# Reshaping a nanobody's interface with a Roadblock/LC7 domain

The target is a Roadblock/LC7 domain from Rhodobacterales: MTPEILRHLRKRLPDCELVLYADIASGTVLASDARLAHPQENLDTICSCARAFLNAPRLASHDLTNEAVFQTPTAKRVFLRAFADPCEALACICGPESDLAEVLDAMRAALAEAAPEDFGENILEFREAVAK

The starting binder is a nanobody: QVQLVESGGGLVQAGGSLRLSCGASGTGSRLAKVGWYRQASGKQRELVASIGYFGSTNYADSVKGRFTISRDNAKNTVYLQMNSLKPEDTAVYYCKALIIPRGGVDAYWGQGTQVTVSS

Modelled complex:
């Protein structure tokens, strides 16, 4: 995940103040992009929120949550676990009128764009397709 | 179930042009990162061009300036415009796409489309 991909994600969303990528297991902010500068403490707080919502134990489940949303009157905080590394997560802080489905799809697209070229590749299916 | 549909291959003379298309089917499916790959007979598969959801592009050196990758997100389709074709561009061309179904992302390959460039 690069700052350039995060900038594209933030600018694609009509009312997004901040995008952040973090190692939520270690509590480390790895990259961010914002319309206005944020103190590191604010970024670390958002990273802690991502860990709290994505890694919280579930009473009836042993599975980790892959996405979470925390809404306030002033913002939607949207959290999405990385596909390639369950210790990493993307966060978007958007306006309260943001379309959640569109925000999640853009976040998924950013994670996909950052994925290695061999992510999800099925070499055996490709070789069989070529031989036909 | 999601299917990639490739089209636009064929036979063309050197110096000619072709436009390949790659589209995805399925309710709620969107193309994310898409790459065009090619495999000539007896050779390894190689990346030709790729495009991200946000429009960033990457090209193999052998096709820079001749090929253009583009996307139309409203039609859920990616295009490869191939100009100034050469005999060495002869290969089966494959679309690989990361696709965003609700709840995740999966990778898919098309069946391939033959491009043949004659002298």
């Amino acid at each position: 995940m690069t700052p350039e991909i995060l900038r594209h994600l933030r600018k694609r969303l009509p009312d997004c103040e901040l995008v952040l990528y973090a190692d939520i297991a270690s509590g480390t902010v790895l990259a961010s992009d914002a319309r206005l500068a944020h103190p590191q403490e604010n970024l670390d707080t958002i990273c802690s929120c991502a860990r709290a919502f994505l890694n919280a134990p579930r009473l009836a489940s042993h599975d980790l949550t892959n996405e979470a949303v925390f809404q306030t009157p002033t913002a939607k905080r949207v959290f999405l676990r990385a596909f390639a590394d369950p210790c990493e997560a993307l966060a978007c802080i958007c306006g309260p009128e943001s379309d959640l489905a569109e925000v999640l799809d853009a976040m998924r697209a950013a994670l996909a764009e950052a994925a290695p070229e061999d992510f999800g590749e099925n070499i055996l299916e490709f070789r069989e397709a070529v031989a036909k | 179930q999601v299917q990639l549909v490739e089209s636009g291959g064929g036979l063309v003379q050197a110096g000619g042009s072709l436009r390949l298309s790659c589209g995805a089917s399925g309710t709620g499916s969107r193309l994310a990162k898409v790459g065009w790959y090619r495999q000539a007979s007896g050779k390894q598969r190689e990346l030709v061009a790729s495009i991200g959801y946000f429009g960033s592009t990457n090209y193999a050196d052998s096709v820079k300036g001749r090929f253009t990758i583009s996307r139309d997100n409203a039609k859920n389709t990616v295009y490869l415009q191939m100009n100034s074709l050469k005999p060495e561009d002869t290969a089966v061309y494959y679309c690989k796409a990361l696709i965003i179904p609700r709840g995740g992302v999966d990778a898919y390959w098309g069946q391939g489309t033959q491009v043949t460039v004659s002298s």

Numbering runs sequentially along each chain, without an antibody scheme. Every structure and binding outcome here comes from computation, and none has been measured.

The site combines helical surface, including target H8, L9, R12 and the alanine-rich stretch from D105 to E113, with loop residues such as target F83, E117 and F119. The binder meets it with all three CDR loops and framework residue Y37. Each mutant is built on the running best and compared with it.

## The CDR3 and CDR2 contact surfaces

K96Y+I100V changes CDR3, where K96 hydrogen-bonds to the backbone of target E117 and I100 rests on target R108 and A109. With this pair engineered in, the target is predicted to find the binder a far looser partner, so the starting design stays. No reliable bound structure emerges. Losing the lysine's amino group or shortening the hydrophobic side chain could each be responsible.

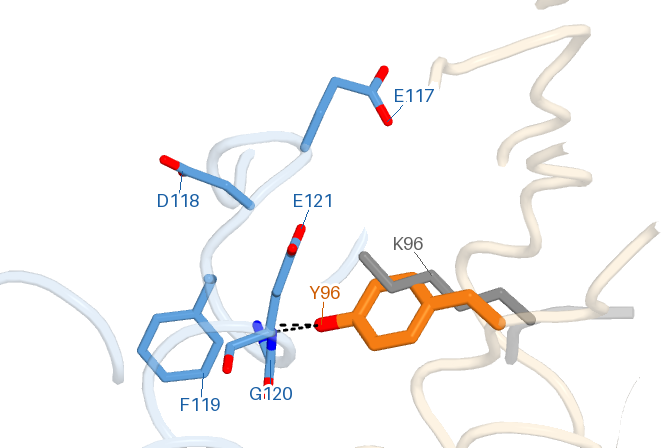
K96Y beside target E117 to E121, with the old side chain gray, the new one orange and target residues blue. Dashes in these pictures mark polar contacts in a single prediction; the discussion ignores those that don't recur across predictions.

I100F+V105M enlarges binder I100, over target R108 and A109, and binder V105, against target F83. In this mutant, predicted recognition is poorer, and it is dropped. Its placement is uncertain, but compact, branched side chains may fit this surface better than larger ones.

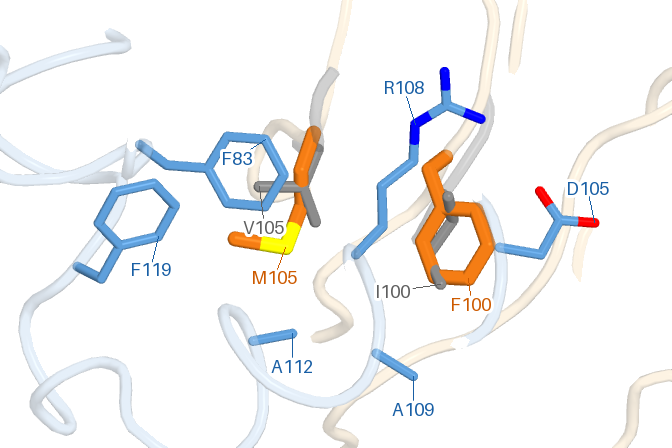
I100F and V105M with target F83, D105, R108 and A109.

F54Y+L98R alters binder F54, which lies among target H8, L9, R12, A109 and A110, and binder L98, which covers target A112 and F119. Taken together, the replacements appear to disfavor modelled binding strongly, and the pair is discarded. There is no dependable complex to inspect. Putting a charge on a nonpolar patch is a plausible cost, though the two effects cannot be separated.

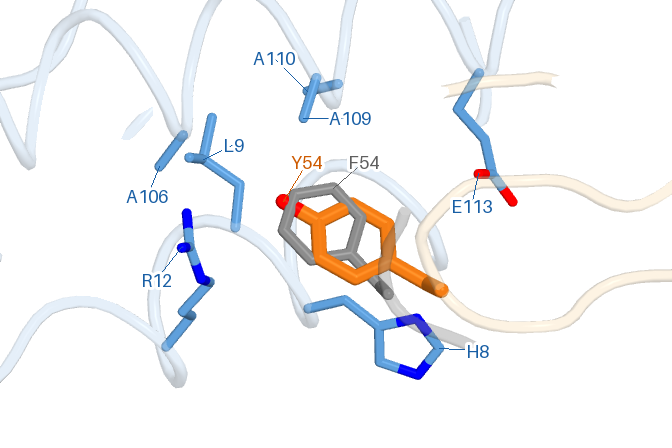
F54Y among target H8, L9, R12, A106, A109 and A110.

L98Y+P101A replaces the same leucine on target A112 and F119, along with a binder proline that grazes target R108. Per the model, this probably enhances recognition, and the mutant becomes the running best.

Binder Y98 spans target F83, A112 and A115, while A101 makes no lasting contact. Elsewhere, binder R30 gains a salt bridge to target E102, binder A32 takes over from F54 on target A109, and binder A107 leaves target G120. The broad ring may suit the nonpolar patch, but removing proline could also let the loop settle differently.

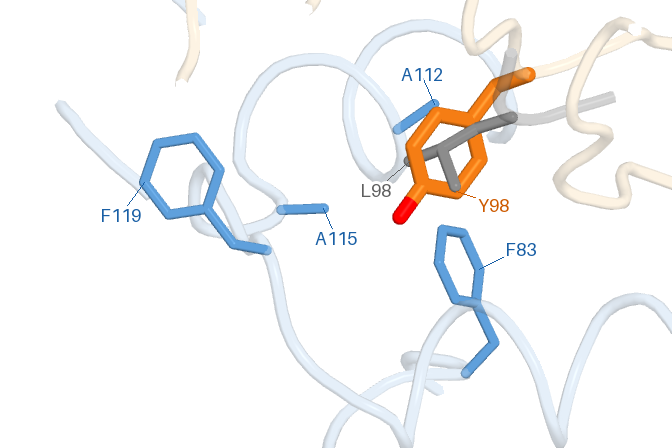
L98Y with target F83, A112, A115 and F119.

## Binder position 56 and the far end of CDR3

S56R+D106S changes binder S56, which hydrogen-bonds to target E113, and binder D106, which has no regular partner. The computed verdict is a loss, and the running best stands. The binder shifts, R56 pairs with target E4 instead, and the bridge from binder R30 to target E102 disappears. Arginine may be too long for serine's role, and a new salt bridge need not repay what it displaces.

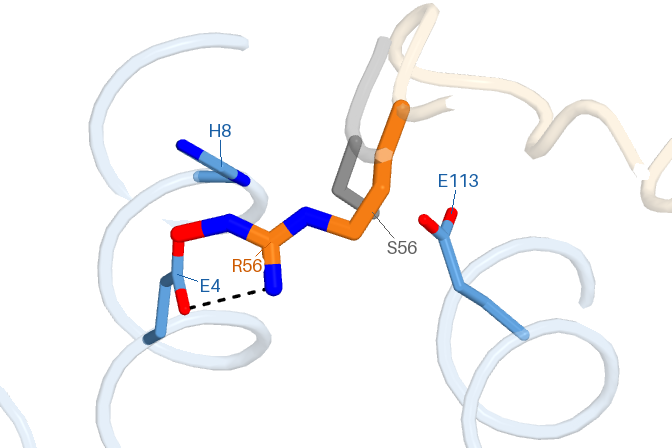
S56R with target E4, H8 and E113.

S56D+V105N replaces the serine bonded to target E113 and the valine now touching target F83 and R108. This mutant is predicted to bind much less strongly and is set aside. No clear binding mode is found. Aspartate probably repels the target glutamate, while asparagine is a poor chemical match for a phenyl ring.

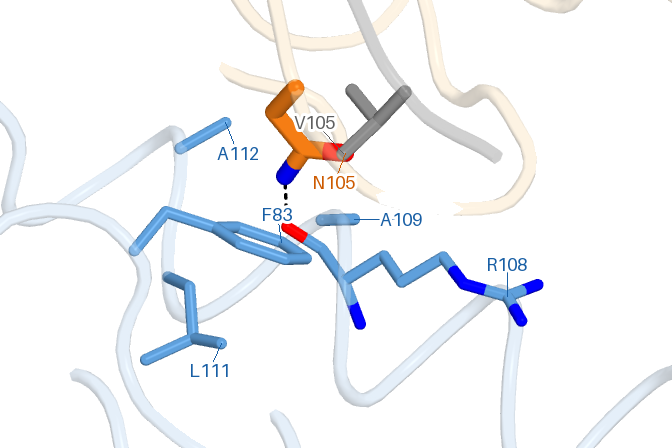
V105N near target F83, R108, A109, L111 and A112.

G103E+D106Y changes binder G103, whose backbone bonds to target R108, and the unengaged binder D106. With these replacements, the target is expected to find a looser partner, so neither is kept.

In a shifted complex, binder Y106 lies against target E125 and hydrogen-bonds to it, binder E103 brushes the same residue, and binder Y98 bonds to the backbone of target P116. However, binder R30, A32 and K33 lose contact with target E102, A109 and A112, respectively. The new contacts seem to come at the expense of the helix.

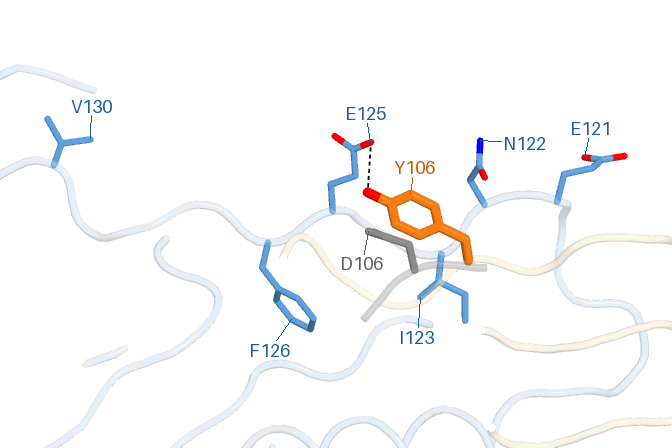
D106Y near target E121, I123, E125 and F126.

## CDR1 and the helical face

R30K+I100Y alters binder R30, salt-bridged to target E102 and D105, and binder I100, now on target D105 and A109. Predicted recognition is far poorer in this mutant, which is dropped. The model cannot place it reliably. Lysine preserves the charge, so tyrosine's bulk is a reasonable suspect, consistent with the earlier mutant carrying I100F.

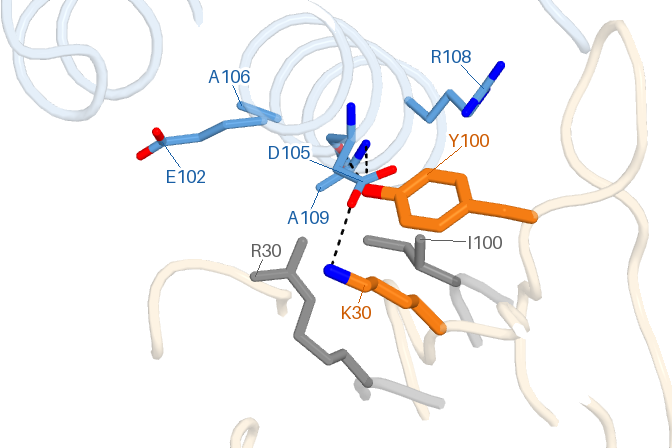
R30K and I100Y with target E102, D105, R108 and A109.

R30I+F54Y removes the arginine bridging to target E102 and D105 and adds a hydroxyl to the ring lying on target H8, L9, R12 and A110. As a pair, these appear to favor computed binding, and both enter the running best.

Binder I30 leans on target D105. Binder Y54 keeps the ring's contacts, adds packing against target A109 and E113, and hydrogen-bonds to the backbone of target A106. Binder S50 also gains a bond to target E117, and the S56 backbone gains one to target E113. The hydroxyl plausibly anchors the ring, although I30 may contribute. The result also points toward L98R as the liability in F54Y+L98R.

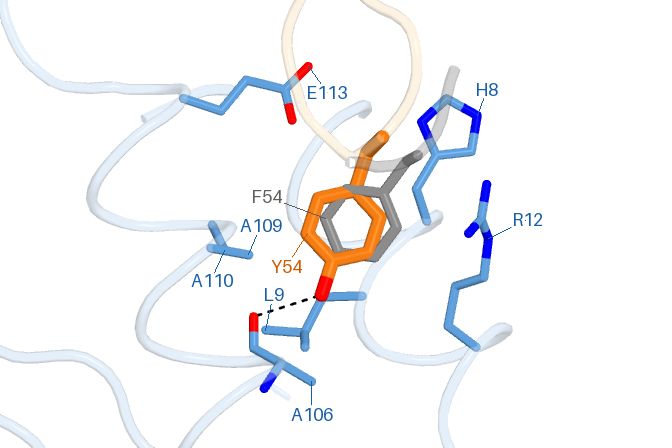
F54Y with target H8, L9, R12, A106 and E113.

## The patches beneath binder positions 98 and 54

Y98I+A107G changes binder Y98, on target F83 and A112, and binder A107, which has no persistent contact. Per the model, this probably leaves recognition intact, and the running best is retained. The binder repositions, with I98 against target A112 and F119 and G107 still free. An aliphatic side chain can apparently serve here too.

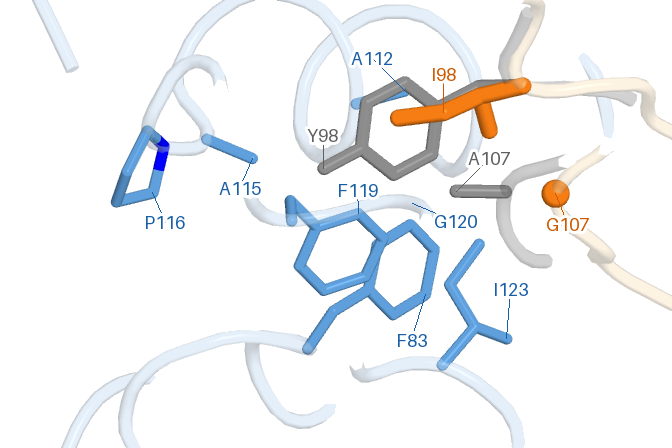
Y98I and A107G with target F83, A112, F119 and G120.

Y54T+G103S replaces the tyrosine nestled against the target helices and the glycine whose backbone bonds to target R108. The predicted verdict is a large loss, and the mutant is rejected. It yields no trustworthy structure, but threonine is probably too small to cover the ring's footprint or reach target A106.

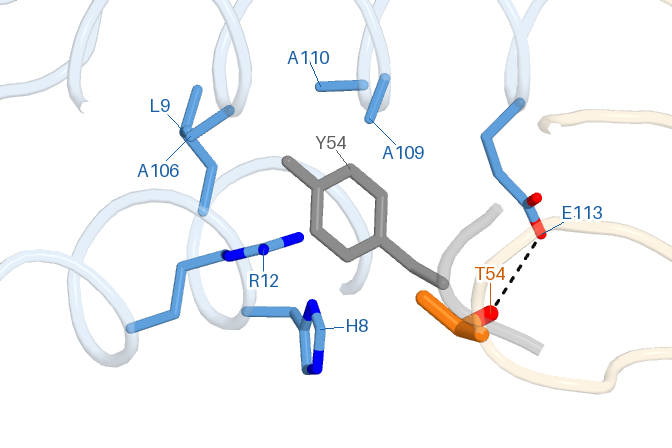
Y54T among target H8, L9, R12, A106 and A110.

A32K+Y54W enlarges binder A32, which touches target A109, and binder Y54, which shares that contact and bonds to target A106. The mutant is expected to bind far less strongly and is not kept. Its geometry is unresolved. Lysine may crowd a close nonpolar contact, and tryptophan may fit poorly despite being aromatic.

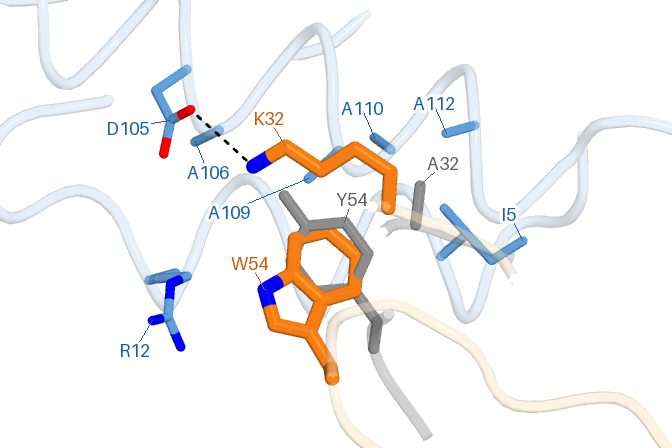
A32K and Y54W with target I5, R12, A106 and A109.

Y54F+Y98R removes the hydroxyl near target A106 and replaces the ring on target F83 and A112. With both built in, the target is predicted to find the binder a looser partner, so both tyrosines stay.

The complex shifts, and binder R98 bonds to the target backbone at A112, A115, P116, E117 and F119. Meanwhile, binder F54 lacks the bond to target A106, and binder K33 loses contacts with target A112, E113 and A115. Arginine may be competing with K33, so a rich set of hydrogen bonds is no guarantee of a gain.

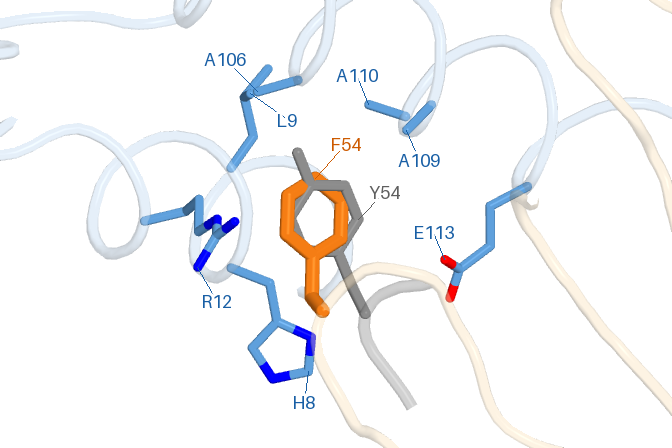
Y54F beside target H8, L9, R12, A106 and A110.

Y98K+G103A changes the same ring on target F83 and A112, plus the glycine bonded to target R108. In this mutant, modelled recognition is much poorer, and the running best holds. No convincing complex forms in the prediction. A positive charge at binder position 98 again looks unsuitable, though alanine may also restrict a backbone shape that glycine allows.

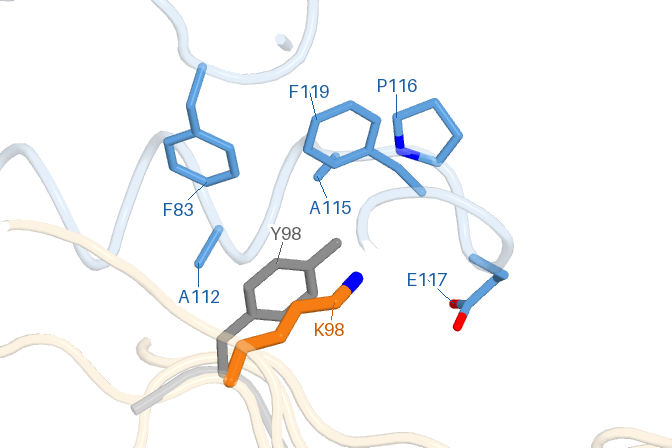
Y98K, overlaid on the earlier design's pose, with target F83, A112, A115 and F119.

## Around target E113 and R12

K33R+Y54M alters binder K33, which touches target A112 and E113, bonds to the backbone of A115 and pairs with E117. It also replaces the tyrosine spanning target R12 and E113. Together these appear to disfavor predicted binding heavily, and both are discarded. The bound arrangement is unclear. Arginine's wider tip may not fit lysine's niche, and methionine offers neither ring nor hydroxyl.

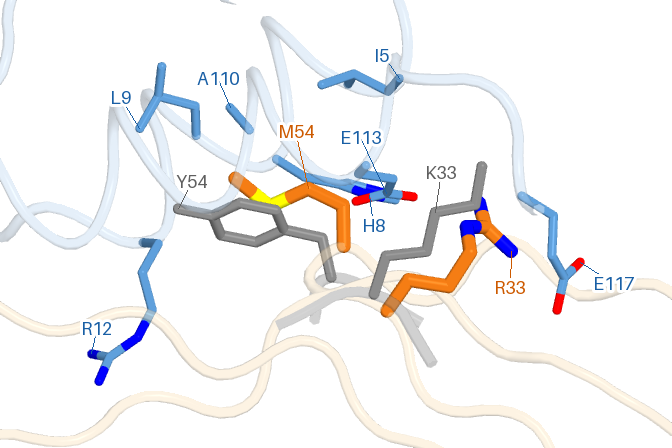
K33R and Y54M with target H8, R12, E113 and E117.

S56T+G104R changes binder S56, which touches target E113 and bonds to it through side chain and backbone, and binder G104, which only skims target R108. According to the model, the pair probably enhances recognition, and it joins the running best.

Binder T56 keeps serine's contacts, and R104 finds no stable partner. Binder K33 and Y98 gain bonds to the backbone of target A112 and E117, respectively. Binder Y37 and K96 lose theirs to target E117 and F119, and Y98 leaves target F83. These exchanges do not clearly explain the gain, though threonine's branch may steady its hydroxyl.

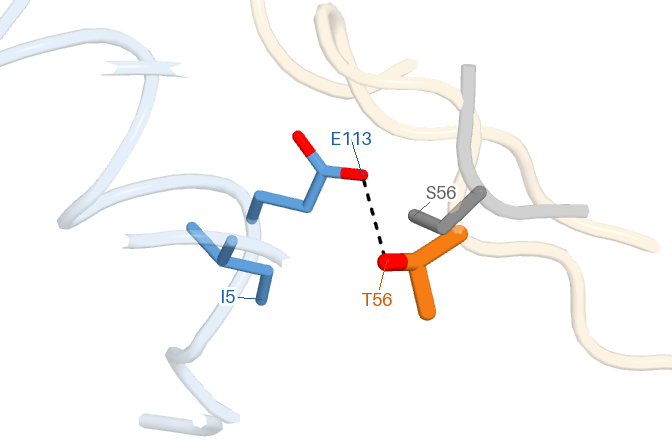
S56T with target I5 and E113.

Y53W+Y54Q replaces neighboring binder tyrosines. Y53 lies on target R12 and A109 and hydrogen-bonds to R12, Y54 bonds to target A106, and both backbones engage target E113. The computed verdict is a large loss, so the mutant is dropped. With no reliable structure, one can only infer crowding at binder position 53, lost packing at 54, or both.

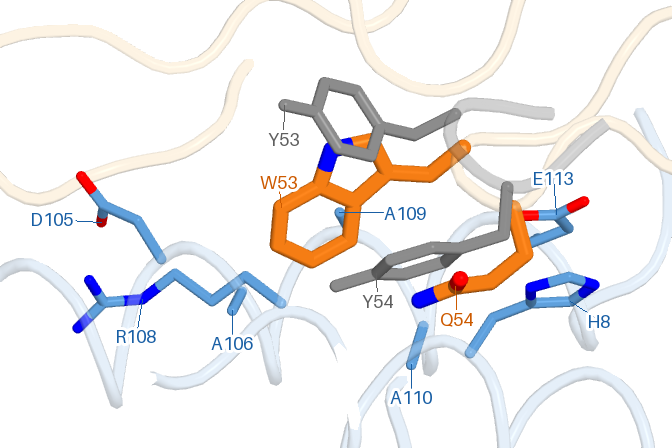
Y53W and Y54Q, overlaid on the earlier design's pose, with target H8, A106, A109 and E113.

Y53F+Y54F keeps both rings but removes the hydroxyls directed at target R12 and A106. This mutant is predicted to bind less strongly, and the tyrosines remain. Both rings still meet the target, but the hydroxyl bonds vanish and the binder shifts. Binder K33, S50 and G55 also lose bonds to target A112, E117 and E113, respectively. One or both hydroxyls probably help align the wider interface.

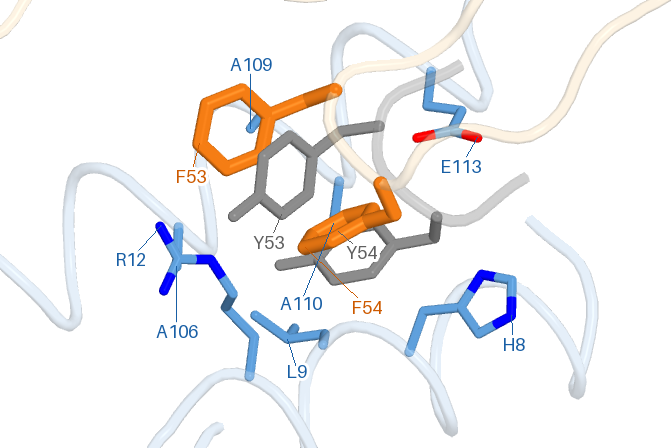
Y53F and Y54F with target H8, L9, R12, A106 and A109.

## The whole interface

The overall best design carries R30I+F54Y+S56T+L98Y+P101A+G104R. It is predicted to bind far better than the start, with a well-defined modelled interface.

Its sequence is: QVQLVESGGGLVQAGGSLRLSCGASGTGSILAKVGWYRQASGKQRELVASIGYYGTTNYADSVKGRFTISRDNAKNTVYLQMNSLKPEDTAVYYCKAYIIARGRVDAYWGQGTQVTVSS

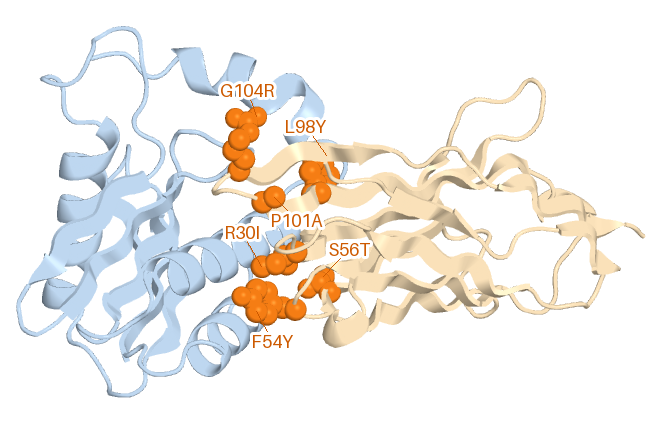
The final complex, with the target pale blue, the binder pale orange and side chains that differ from the start as orange spheres.

Against the target helices, the predictions favor tyrosines at binder positions 53 and 54, combining ring packing with hydrogen bonds to target R12 and the A106 backbone. They favor a small hydroxyl side chain at binder 56, facing target E113. Binder K33 and K96 supply polar contacts along the target stretch from A112 to E121, while binder position 30 can do without its charge.

In CDR3, the predictions favor tyrosine or isoleucine at 98, isoleucine at 100, glycine at 103 and valine at 105. In the final model, binder Y98 lies along target E117, F119 and G120 and bonds to their backbones, while binder V105 covers target F83 and R108.

Because every replacement comes with a partner, the warnings for single binder positions are inferences. The predictions argue against charge at 56, positive charge at 98, aromatic bulk at 100, and tryptophan or a nonaromatic residue at 54. They also disfavor new salt bridges or hydrogen bonds that come at the cost of the binder's existing fit along the helices.